# Designing a nanobody against a bacterial Tsr3 domain protein

The target is a 16S/18S rRNA aminocarboxypropyltransferase Tsr3 C-terminal domain-containing protein from a Planctomycetota bacterium. The binding site combines leucine-rich helices, neighbouring loops and the N-terminal segment, with several charged residues alongside the nonpolar ones.

Target sequence: MSDAAHPRPEVLILRHYKEKRKKCSLEPLVGRPGFVFVPWRPGQLVELEVPHILLEVGAPPLAPSDAGQPLLLLDSTWRYLPSMRAAVRGELIPRSFPPGVRTAYPRTSKLFDDPETGLASIEALYLAFLLLGHPDESLLEAYRWKDAFLRSLEPLLQDGSQNDPLQPR

The binder is a nanobody (VHH) of 119 residues, with this starting sequence: QVKLQESGGGLVQPGGSLRLSCASSVPNLRNTIMGWYRQAPGKQRELVAGIGLRNTINYADSVKGRFTISRDDAKNTVFLQMNSLTTEDTAVYYCNAQRVTVRDGDEYWGQGTQVTVSS

Folding the sequences together gives this model.
Amino acid sequence: MSDAAHPRPEVLILRHYKEKRKKCSLEPLVGRPGFVFVPWRPGQLVELEVPHILLEVGAPPLAPSDAGQPLLLLDSTWRYLPSMRAAVRGELIPRSFPPGVRTAYPRTSKLFDDPETGLASIEALYLAFLLLGHPDESLLEAYRWKDAFLRSLEPLLQDGSQNDPLQPR
Amino acid sequence: QVKLQESGGGLVQPGGSLRLSCASSVPNLRNTIMGWYRQAPGKQRELVAGIGLRNTINYADSVKGRFTISRDDAKNTVFLQMNSLTTEDTAVYYCNAQRVTVRDGDEYWGQGTQVTVSS
Repeated sequence: MSDAAHPRPEVLILRHYKEKRKKCSLEPLVGRPGFVFVPWRPGQLVELEVPHILLEVGAPPLAPSDAGQPLLLLDSTWRYLPSMRAAVRGELIPRSFPPGVRTAYPRTSKLFDDPETGLASIEALYLAFLLLGHPDESLLEAYRWKDAFLRSLEPLLQDGSQNDPLQPR
Repeated sequence: QVKLQESGGGLVQPGGSLRLSCASSVPNLRNTIMGWYRQAPGKQRELVAGIGLRNTINYADSVKGRFTISRDDAKNTVFLQMNSLTTEDTAVYYCNAQRVTVRDGDEYWGQGTQVTVSS
């Protein structure tokens, strides 16, 4: 629809130069319009020209006003995330996911070394798109654990319906 | 096939208040991201206030503290209470619904209601 409230999110992916591309859940997105992969190595600063949403634990949850902002994903193992994050200059808008979402991926998420979520990078990206009103199943077309992941998200919609629509319990 | 119908717009003096309503034909608004948008002449449409999944509510900075979004699930209606209006709030206000499942989503717009704040 030409009148869409916001276009699908633009995504900037900073990829640590040691990241093993064959094993990265984001690799199928390389070359897609709206997904920009930028290699990163220590010593390199990254200047953001506009605010970007950064997914991190403990931040306020994603909300409708976040639509229209580009997303920043740090594609690295947990070891290198702090130095990579420290190299980013510009305005970052920290945001989180609702509790109770679990990864279908057998390991912890490379994007977040966060025990609570443990999401694979593509799972985190998909969930962000869903919460911004743009579920896009094509993001998961090469993801081996797609059906299990999508099933794991169904309580997210139900859990919202159990709370007072105007007040949390 | 969602139908959204806005009401409550009109002419008001600066400092006044209006309450917009958006009646939805969609049952179970809890699975729907709802929002109020506005478009002034010559400007791009912008989000004013939204209720996301899990009842996350937020506002554009320009209206924070003056506008309140709320939802009445029994009436399938979303409201926008607008207080302390200024001429900068003059615009057509639209209701938007993004109905989502875990796999897909659809977006729906109302026809819009004019709000005019004039001194």

All structures and outcomes described here are predictions, and none comes from an experiment. Residues are numbered sequentially along each chain, without an antibody numbering scheme.

In the starting design, all three complementarity-determining regions (CDRs) reach the target. Ile33 of CDR1 rests on target Pro64, while Leu53 and Arg54 of CDR2 meet a group of target leucines. In CDR3, Val100 and Val102 cover more nonpolar surface, and Arg103 pairs with target Glu137 and Asp147. Binder Tyr37, Glu107 and Trp109 lie along the target's N-terminal segment. Each variant adds one substitution to the best design so far and is compared with it.

## 1. Arg54Lys

Given Arg54Lys in CDR2, the variant is expected to fall short of the starting design in binding the target. Lysine keeps the positive charge and lies against target Pro98 and Leu156, as arginine does, but binder Tyr37 loses its contact with target Ala5. The local contacts do not explain the decline. Arg54 stays.

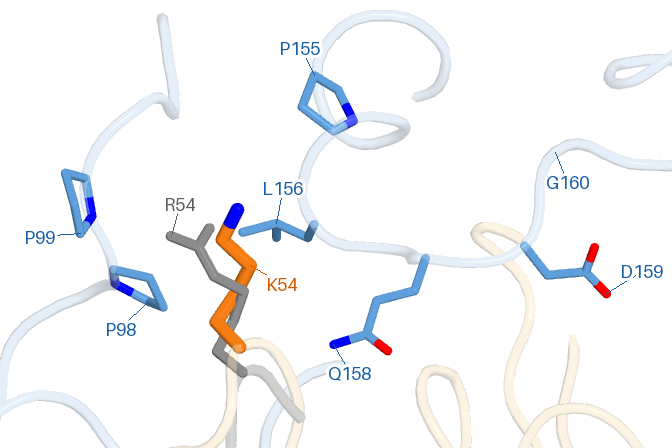
Arg54Lys is shown near target Pro98 and Leu156, with the old side chain in gray, the new one in orange and target residues in blue. Throughout, dashed lines are the polar contacts of just the one model drawn; the discussion ignores those that don't recur across predictions.

## 2. Arg30Lys

In silico, the Arg30Lys variant's affinity is on par with that of the starting design. This CDR1 arginine only grazes target Gly160 and Ser161, and lysine grazes Ser161 alone, so there is probably little to gain or lose. The substitution is not kept.

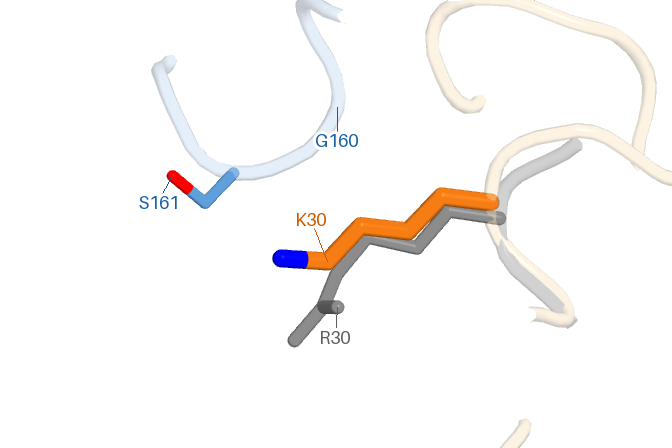
Arg30Lys is shown with target Gly160 and Ser161.

## 3. Asn55Pro

When binding is modelled for Asn55Pro, the result is a large loss. Asn55 in CDR2 makes only marginal contact with target Asn163, yet the proline variant cannot be placed reliably on the target. Proline restricts the backbone and removes its amide hydrogen, which may distort the loop carrying binder Leu53 and Arg54. Asn55 is retained.

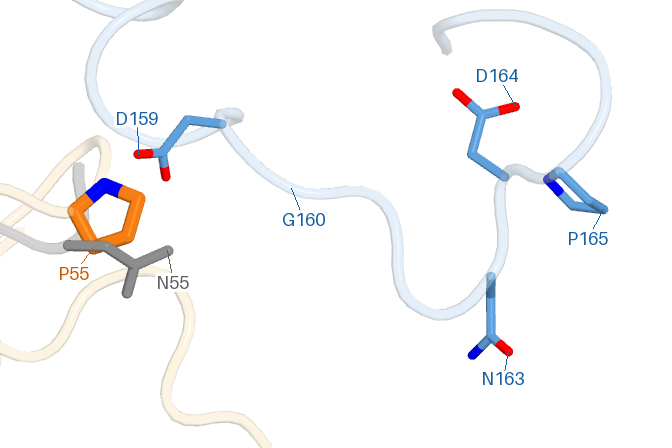
Asn55Pro is shown with target Asp159, Gly160 and Asn163 to Pro165.

## 4. Gly105Ser

Under Gly105Ser, the predicted affinity moves upward. Gly105 in CDR3 scarcely reaches target Pro135, whereas serine sits against that ring and forms a hydrogen bond to the backbone of target Gly133. Binder Val100 gives up its own contact with Gly133, but the exchange appears favorable. A small polar residue plausibly suits this spot because it can reach an exposed backbone group without crowding the loop. Ser105 is carried forward.

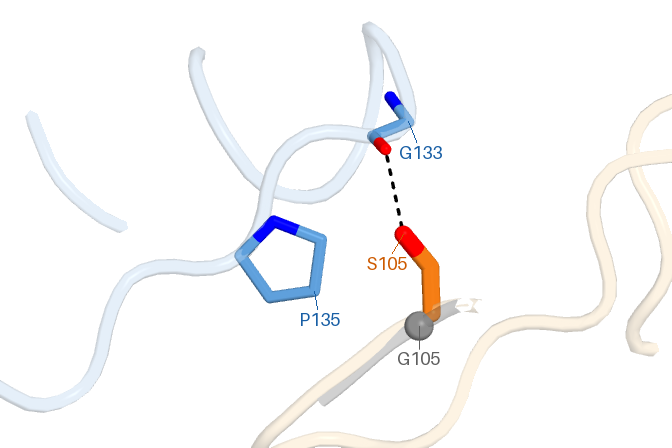
Gly105Ser is shown with target Gly133 and Pro135.

## 5. Arg30Lys alongside Ser105

Once Arg30Lys is introduced into the Ser105 design, the predicted interaction persists at about the same strength. Arg30 now lies against target Asp159 and forms a salt bridge with it, while lysine merely brushes target Gln158. Elsewhere, binder Tyr37 gains contact with target His6. Either the salt bridge contributes little or the new contact offsets its loss. Arg30 stays.

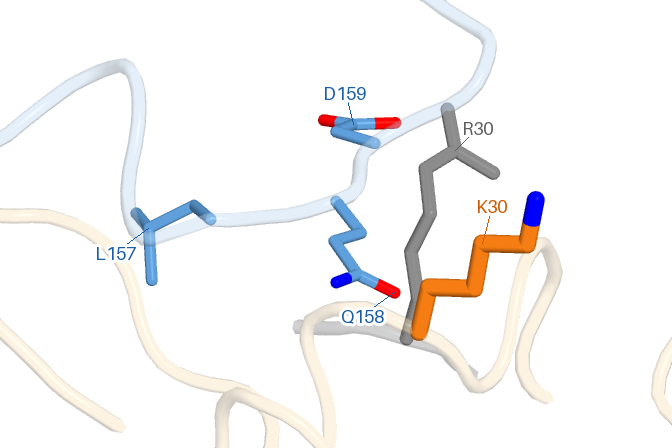
Arg30Lys is shown with target Leu157, Gln158 and Asp159.

## 6. Gly50Val

With Gly50Val, binding is expected to decrease sharply relative to the best design so far. Gly50 in CDR2 lies just within reach of target Pro64, and valine presses against both Pro64 and Ser65. Although binder Val102 gains contact with target Leu157, the rest of CDR2 suffers. Binder Thr56 loses its contact with target Pro61 and its hydrogen bond to the Leu62 backbone, and binder Asn58 leaves target Ala63. The branched side chain probably wedges these surfaces apart, and Gly50 is retained.

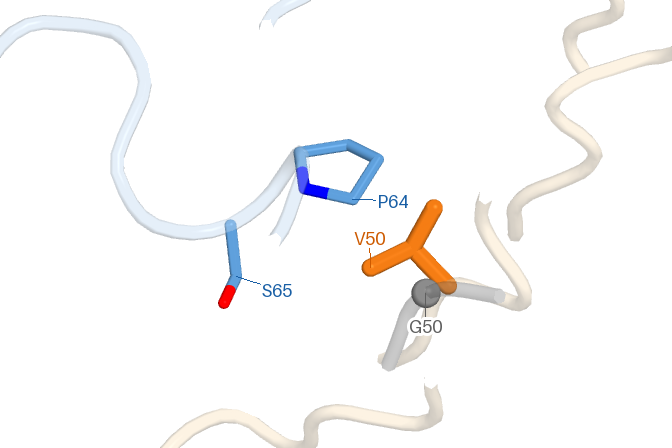
Gly50Val is shown with target Pro64 and Ser65.

## 7. Arg54Met

Given Arg54Met, the variant is expected to roughly equal the best design so far in binding. Methionine preserves the contacts with target Pro98 and Leu156 but lacks arginine's hydrogen bond to the Pro155 backbone. Binder Tyr94 and Trp109 pick up target Met1, while binder Arg30 loses packing against target Asp159 and binder Arg103 draws away from target Lys146 and Leu150.

Since neutral methionine is tolerated and lysine fares worse, positive charge alone does not seem to be what position 54 supplies. Arg54 stays.

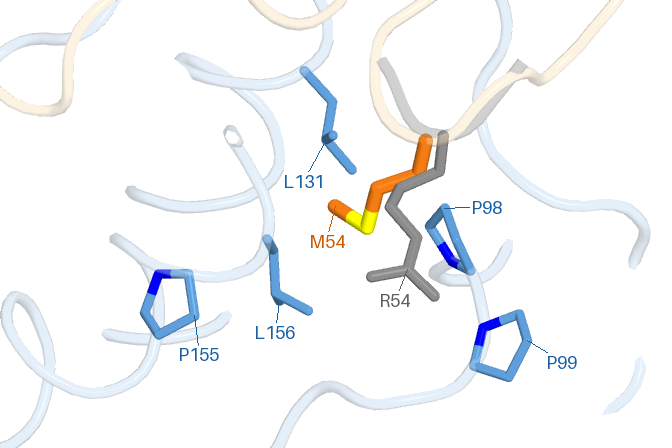
Arg54Met is shown with target Pro98, Pro155 and Leu156.

## 8. Arg30Trp

In silico, the Arg30Trp variant's affinity declines steeply. Tryptophan cannot reproduce arginine's salt bridge to target Asp159, and no dependable binding arrangement emerges. Lysine also gives up that bridge at no apparent cost, so the bulk or hydrophobicity of the indole ring is the likelier cause. The substitution is discarded.

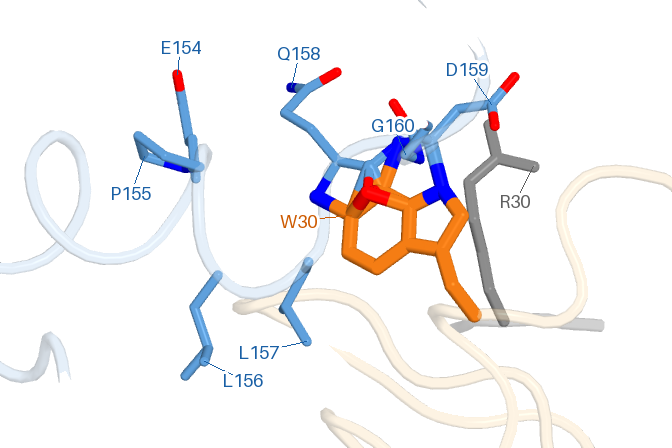
Arg30Trp is shown with the target segment from Glu154 to Gly160.

## 9. Ile33Val

For Ile33Val, the computed result is a large loss of binding. Ile33 in CDR1 rests on target Pro64, but with valine the binder's position becomes uncertain. Valine is also nonpolar and branched, and only one carbon smaller, which suggests that isoleucine's full reach matters here. Ile33 is retained.

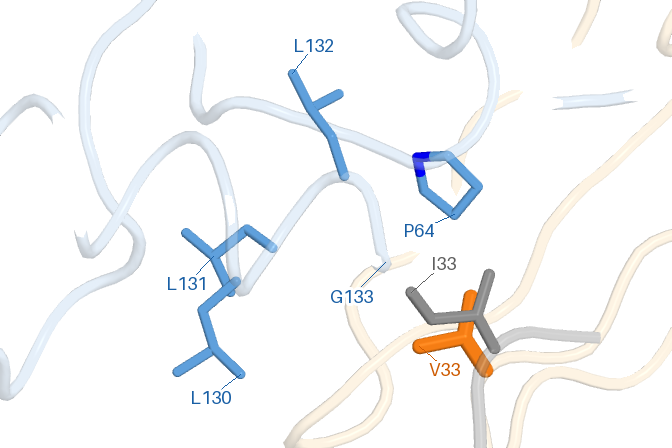
Ile33Val is shown with target Pro64 and Leu130 to Gly133.

## 10. Ile33Thr

Under Ile33Thr, the predicted affinity moves far downward. Again the complex is too uncertain to show what replaces the contact with target Pro64. Threonine is about as short as valine and also brings a hydroxyl to a nonpolar surface. Since valine already fares badly, the lost length may be explanation enough. Ile33 stays.

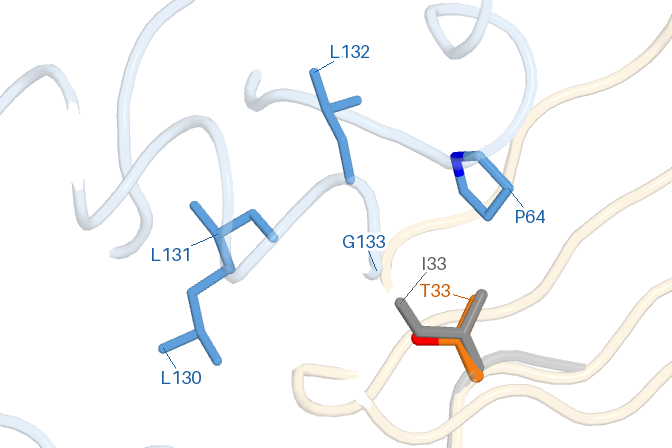
Ile33Thr, laid onto the earlier design's pose, is shown with target Pro64 and Leu130 to Gly133.

## 11. Leu53Phe

Once Leu53Phe is introduced into CDR2, the modelled interaction weakens greatly. Phenylalanine meets target Leu131 and Leu157 just as leucine does, and binder Val102 gains contact with Leu157. However, hydrogen bonds disappear between binder Tyr37 and target His6, and between binder Thr56 and the target Leu62 backbone. The larger, flat ring may shift how the binder sits, even though its nonpolar character suits the patch. Leu53 is retained.

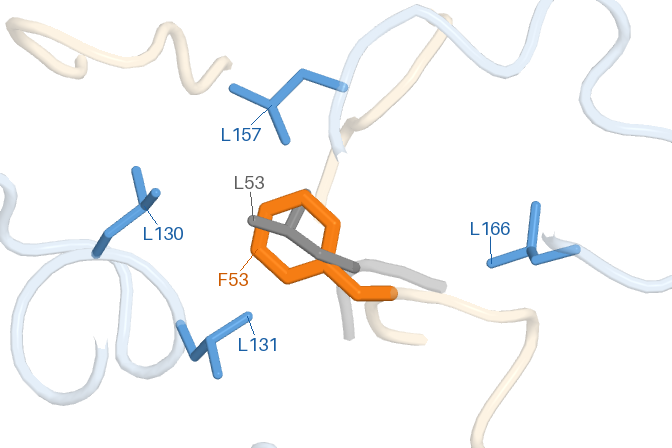
Leu53Phe is shown with target Leu130, Leu131, Leu157 and Leu166.

## 12. Glu107Tyr

With Glu107Tyr, binding is expected to decrease sharply. Glu107 in CDR3 lies along target Ala4 and Ala5 and forms a hydrogen bond to the Ala5 backbone, whereas the tyrosine variant yields no trustworthy complex. A rigid aromatic side chain may be unable to hold the N-terminal segment as the flexible glutamate does. Glu107 stays.

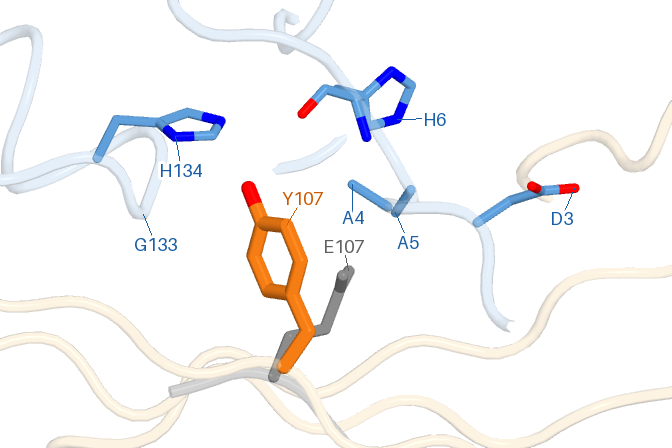
Glu107Tyr, laid onto the earlier design's pose, is shown with target Asp3 to His6, Gly133 and His134.

## 13. Gly50Asp

Given Gly50Asp, the variant is expected to fall far short of the best design so far in binding. Glycine leaves room beside target Pro64, and with aspartate the binder finds no well-defined placement. Burying a charge there is probably costly, but the similar outcome with valine points to lack of space as the shared problem. Gly50 is retained.

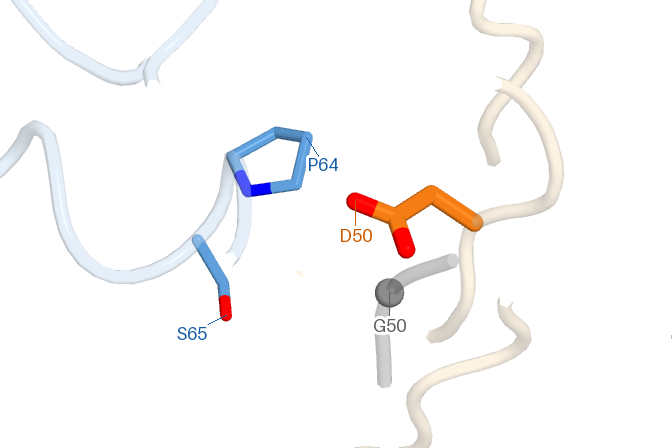
Gly50Asp is shown with target Pro64 and Ser65.

## 14. Asn58Gly

In silico, the Asn58Gly variant's affinity improves over the best design so far. Asn58 in CDR2 contacts target Ala63 and Ser65 and forms a hydrogen bond to Ser65, while glycine hardly reaches either. Elsewhere, binder Tyr37 settles against target His6, and framework Arg45 gains a hydrogen bond to the backbone of target Asp3.

Removing the side chain may let the framework sit better against the N-terminal segment, repaying the loss of a local hydrogen bond. Gly58 is carried forward with Ser105.

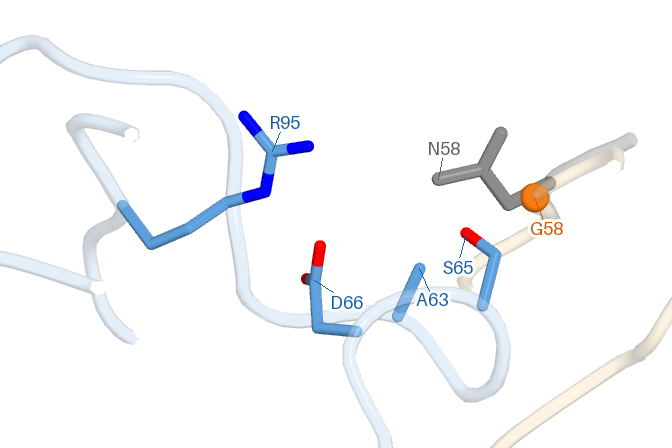
Asn58Gly is shown with target Ala63, Ser65, Asp66 and Arg95.

## 15. Arg103Leu

When binding is modelled for Arg103Leu, the result is a large loss. Arg103 in CDR3 forms salt bridges with target Glu137 and Asp147 and leans on Leu150, despite the like charge of target Lys146 nearby. The leucine variant has no reliably defined position on the target. Leucine offers nonpolar surface but cannot pair with the acidic residues, so those pairings probably outweigh any repulsion from Lys146. Arg103 stays.

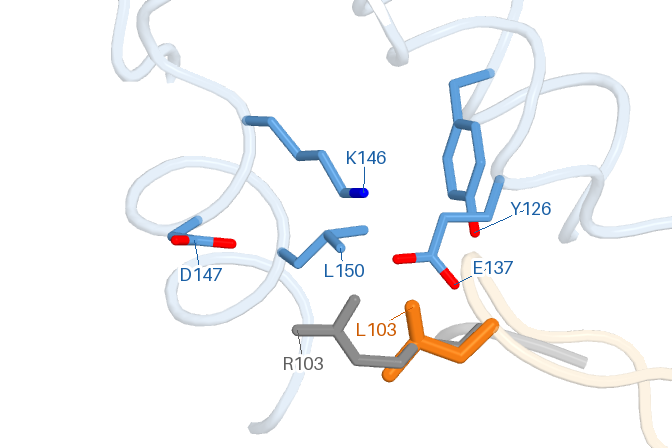
Arg103Leu, laid onto the earlier design's pose, is shown with target Glu137, Lys146, Asp147 and Leu150.

## 16. Asp104Thr

Under Asp104Thr, the predicted affinity does not move appreciably. At this CDR3 position, aspartate and threonine both only skim target Pro135, so the charge seems to matter little. Binder Arg45 loses its hydrogen bond to the target Asp3 backbone without evident penalty. The substitution is not kept.

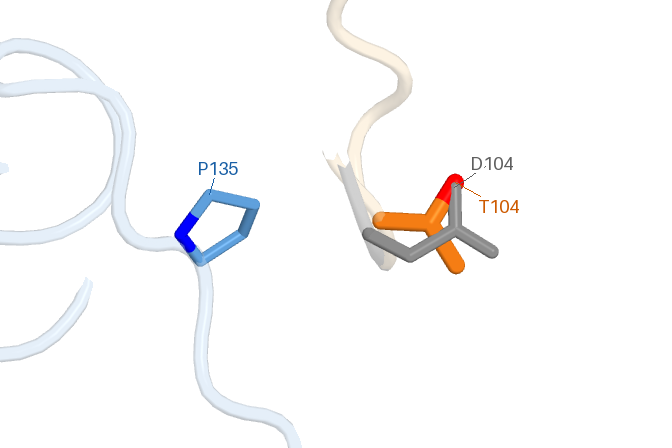
Asp104Thr is shown with target Pro135.

## 17. Asp104Gly

Once Asp104Gly is introduced, the computed binding strength remains essentially unaltered. Glycine, like aspartate, makes only glancing contact with target Pro135. Binder Val102 loses contact with target Leu153 and Glu154, and binder Arg103 with target Leu150, perhaps because the loop loosens. The contacts do not explain why these losses cost so little. Asp104 stays.

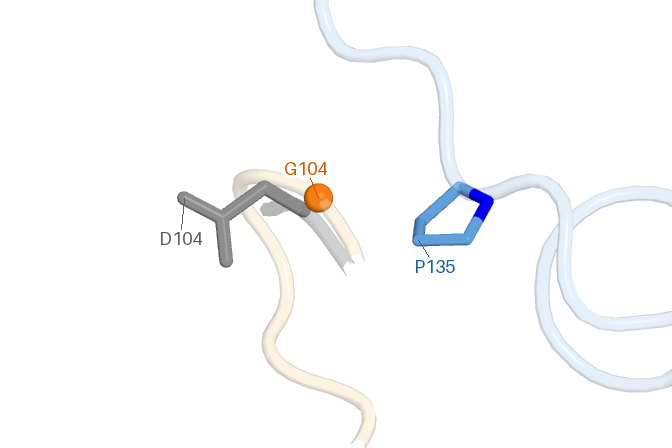
Asp104Gly is shown with target Pro135.

## The resulting design and what the target wants

The best design overall is variant 14, which combines Gly105Ser with Asn58Gly. It is predicted to bind far better than the starting design, and its interface is modelled with confidence.

Final sequence: QVKLQESGGGLVQPGGSLRLSCASSVPNLRNTIMGWYRQAPGKQRELVAGIGLRNTIGYADSVKGRFTISRDDAKNTVFLQMNSLTTEDTAVYYCNAQRVTVRDSDEYWGQGTQVTVSS

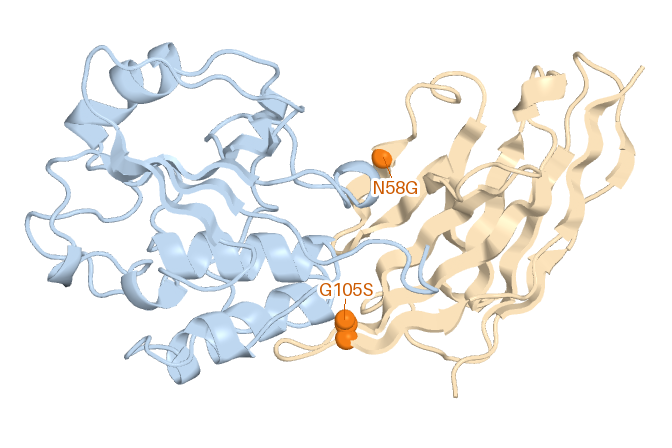
The final complex is shown with the target in pale blue, the binder in pale orange and the Asn58Gly and Gly105Ser substitutions as orange spheres.

The predictions favor closely fitted aliphatic side chains on the target's nonpolar surface: binder Ile33 against target Pro64, and binder Leu53 against target Leu131 and Leu157. Binder Val100 and Val102 extend this surface, and framework Tyr37, Arg45 and Trp109 hold the N-terminal segment, although no variant tests these residues directly.

Among the binder's polar residues, the predictions favor a positive Arg103 for target Glu137 and Asp147, a small Ser105 for the target backbone at Gly133, and Glu107 for the backbone at Ala5. Glycine is preferred at binder positions 50 and 58, facing target Ala63 to Ser65. There is more freedom at position 30 (arginine or lysine), position 54 (arginine or methionine) and position 104 (aspartate, threonine or glycine).

The changes to avoid, according to the predictions, are shortening Ile33, adding a side chain such as valine or aspartate at 50, placing lysine at 54 or proline at 55, trading Arg103 for a nonpolar leucine, and introducing bulky aromatic rings at 30, 53 or 107.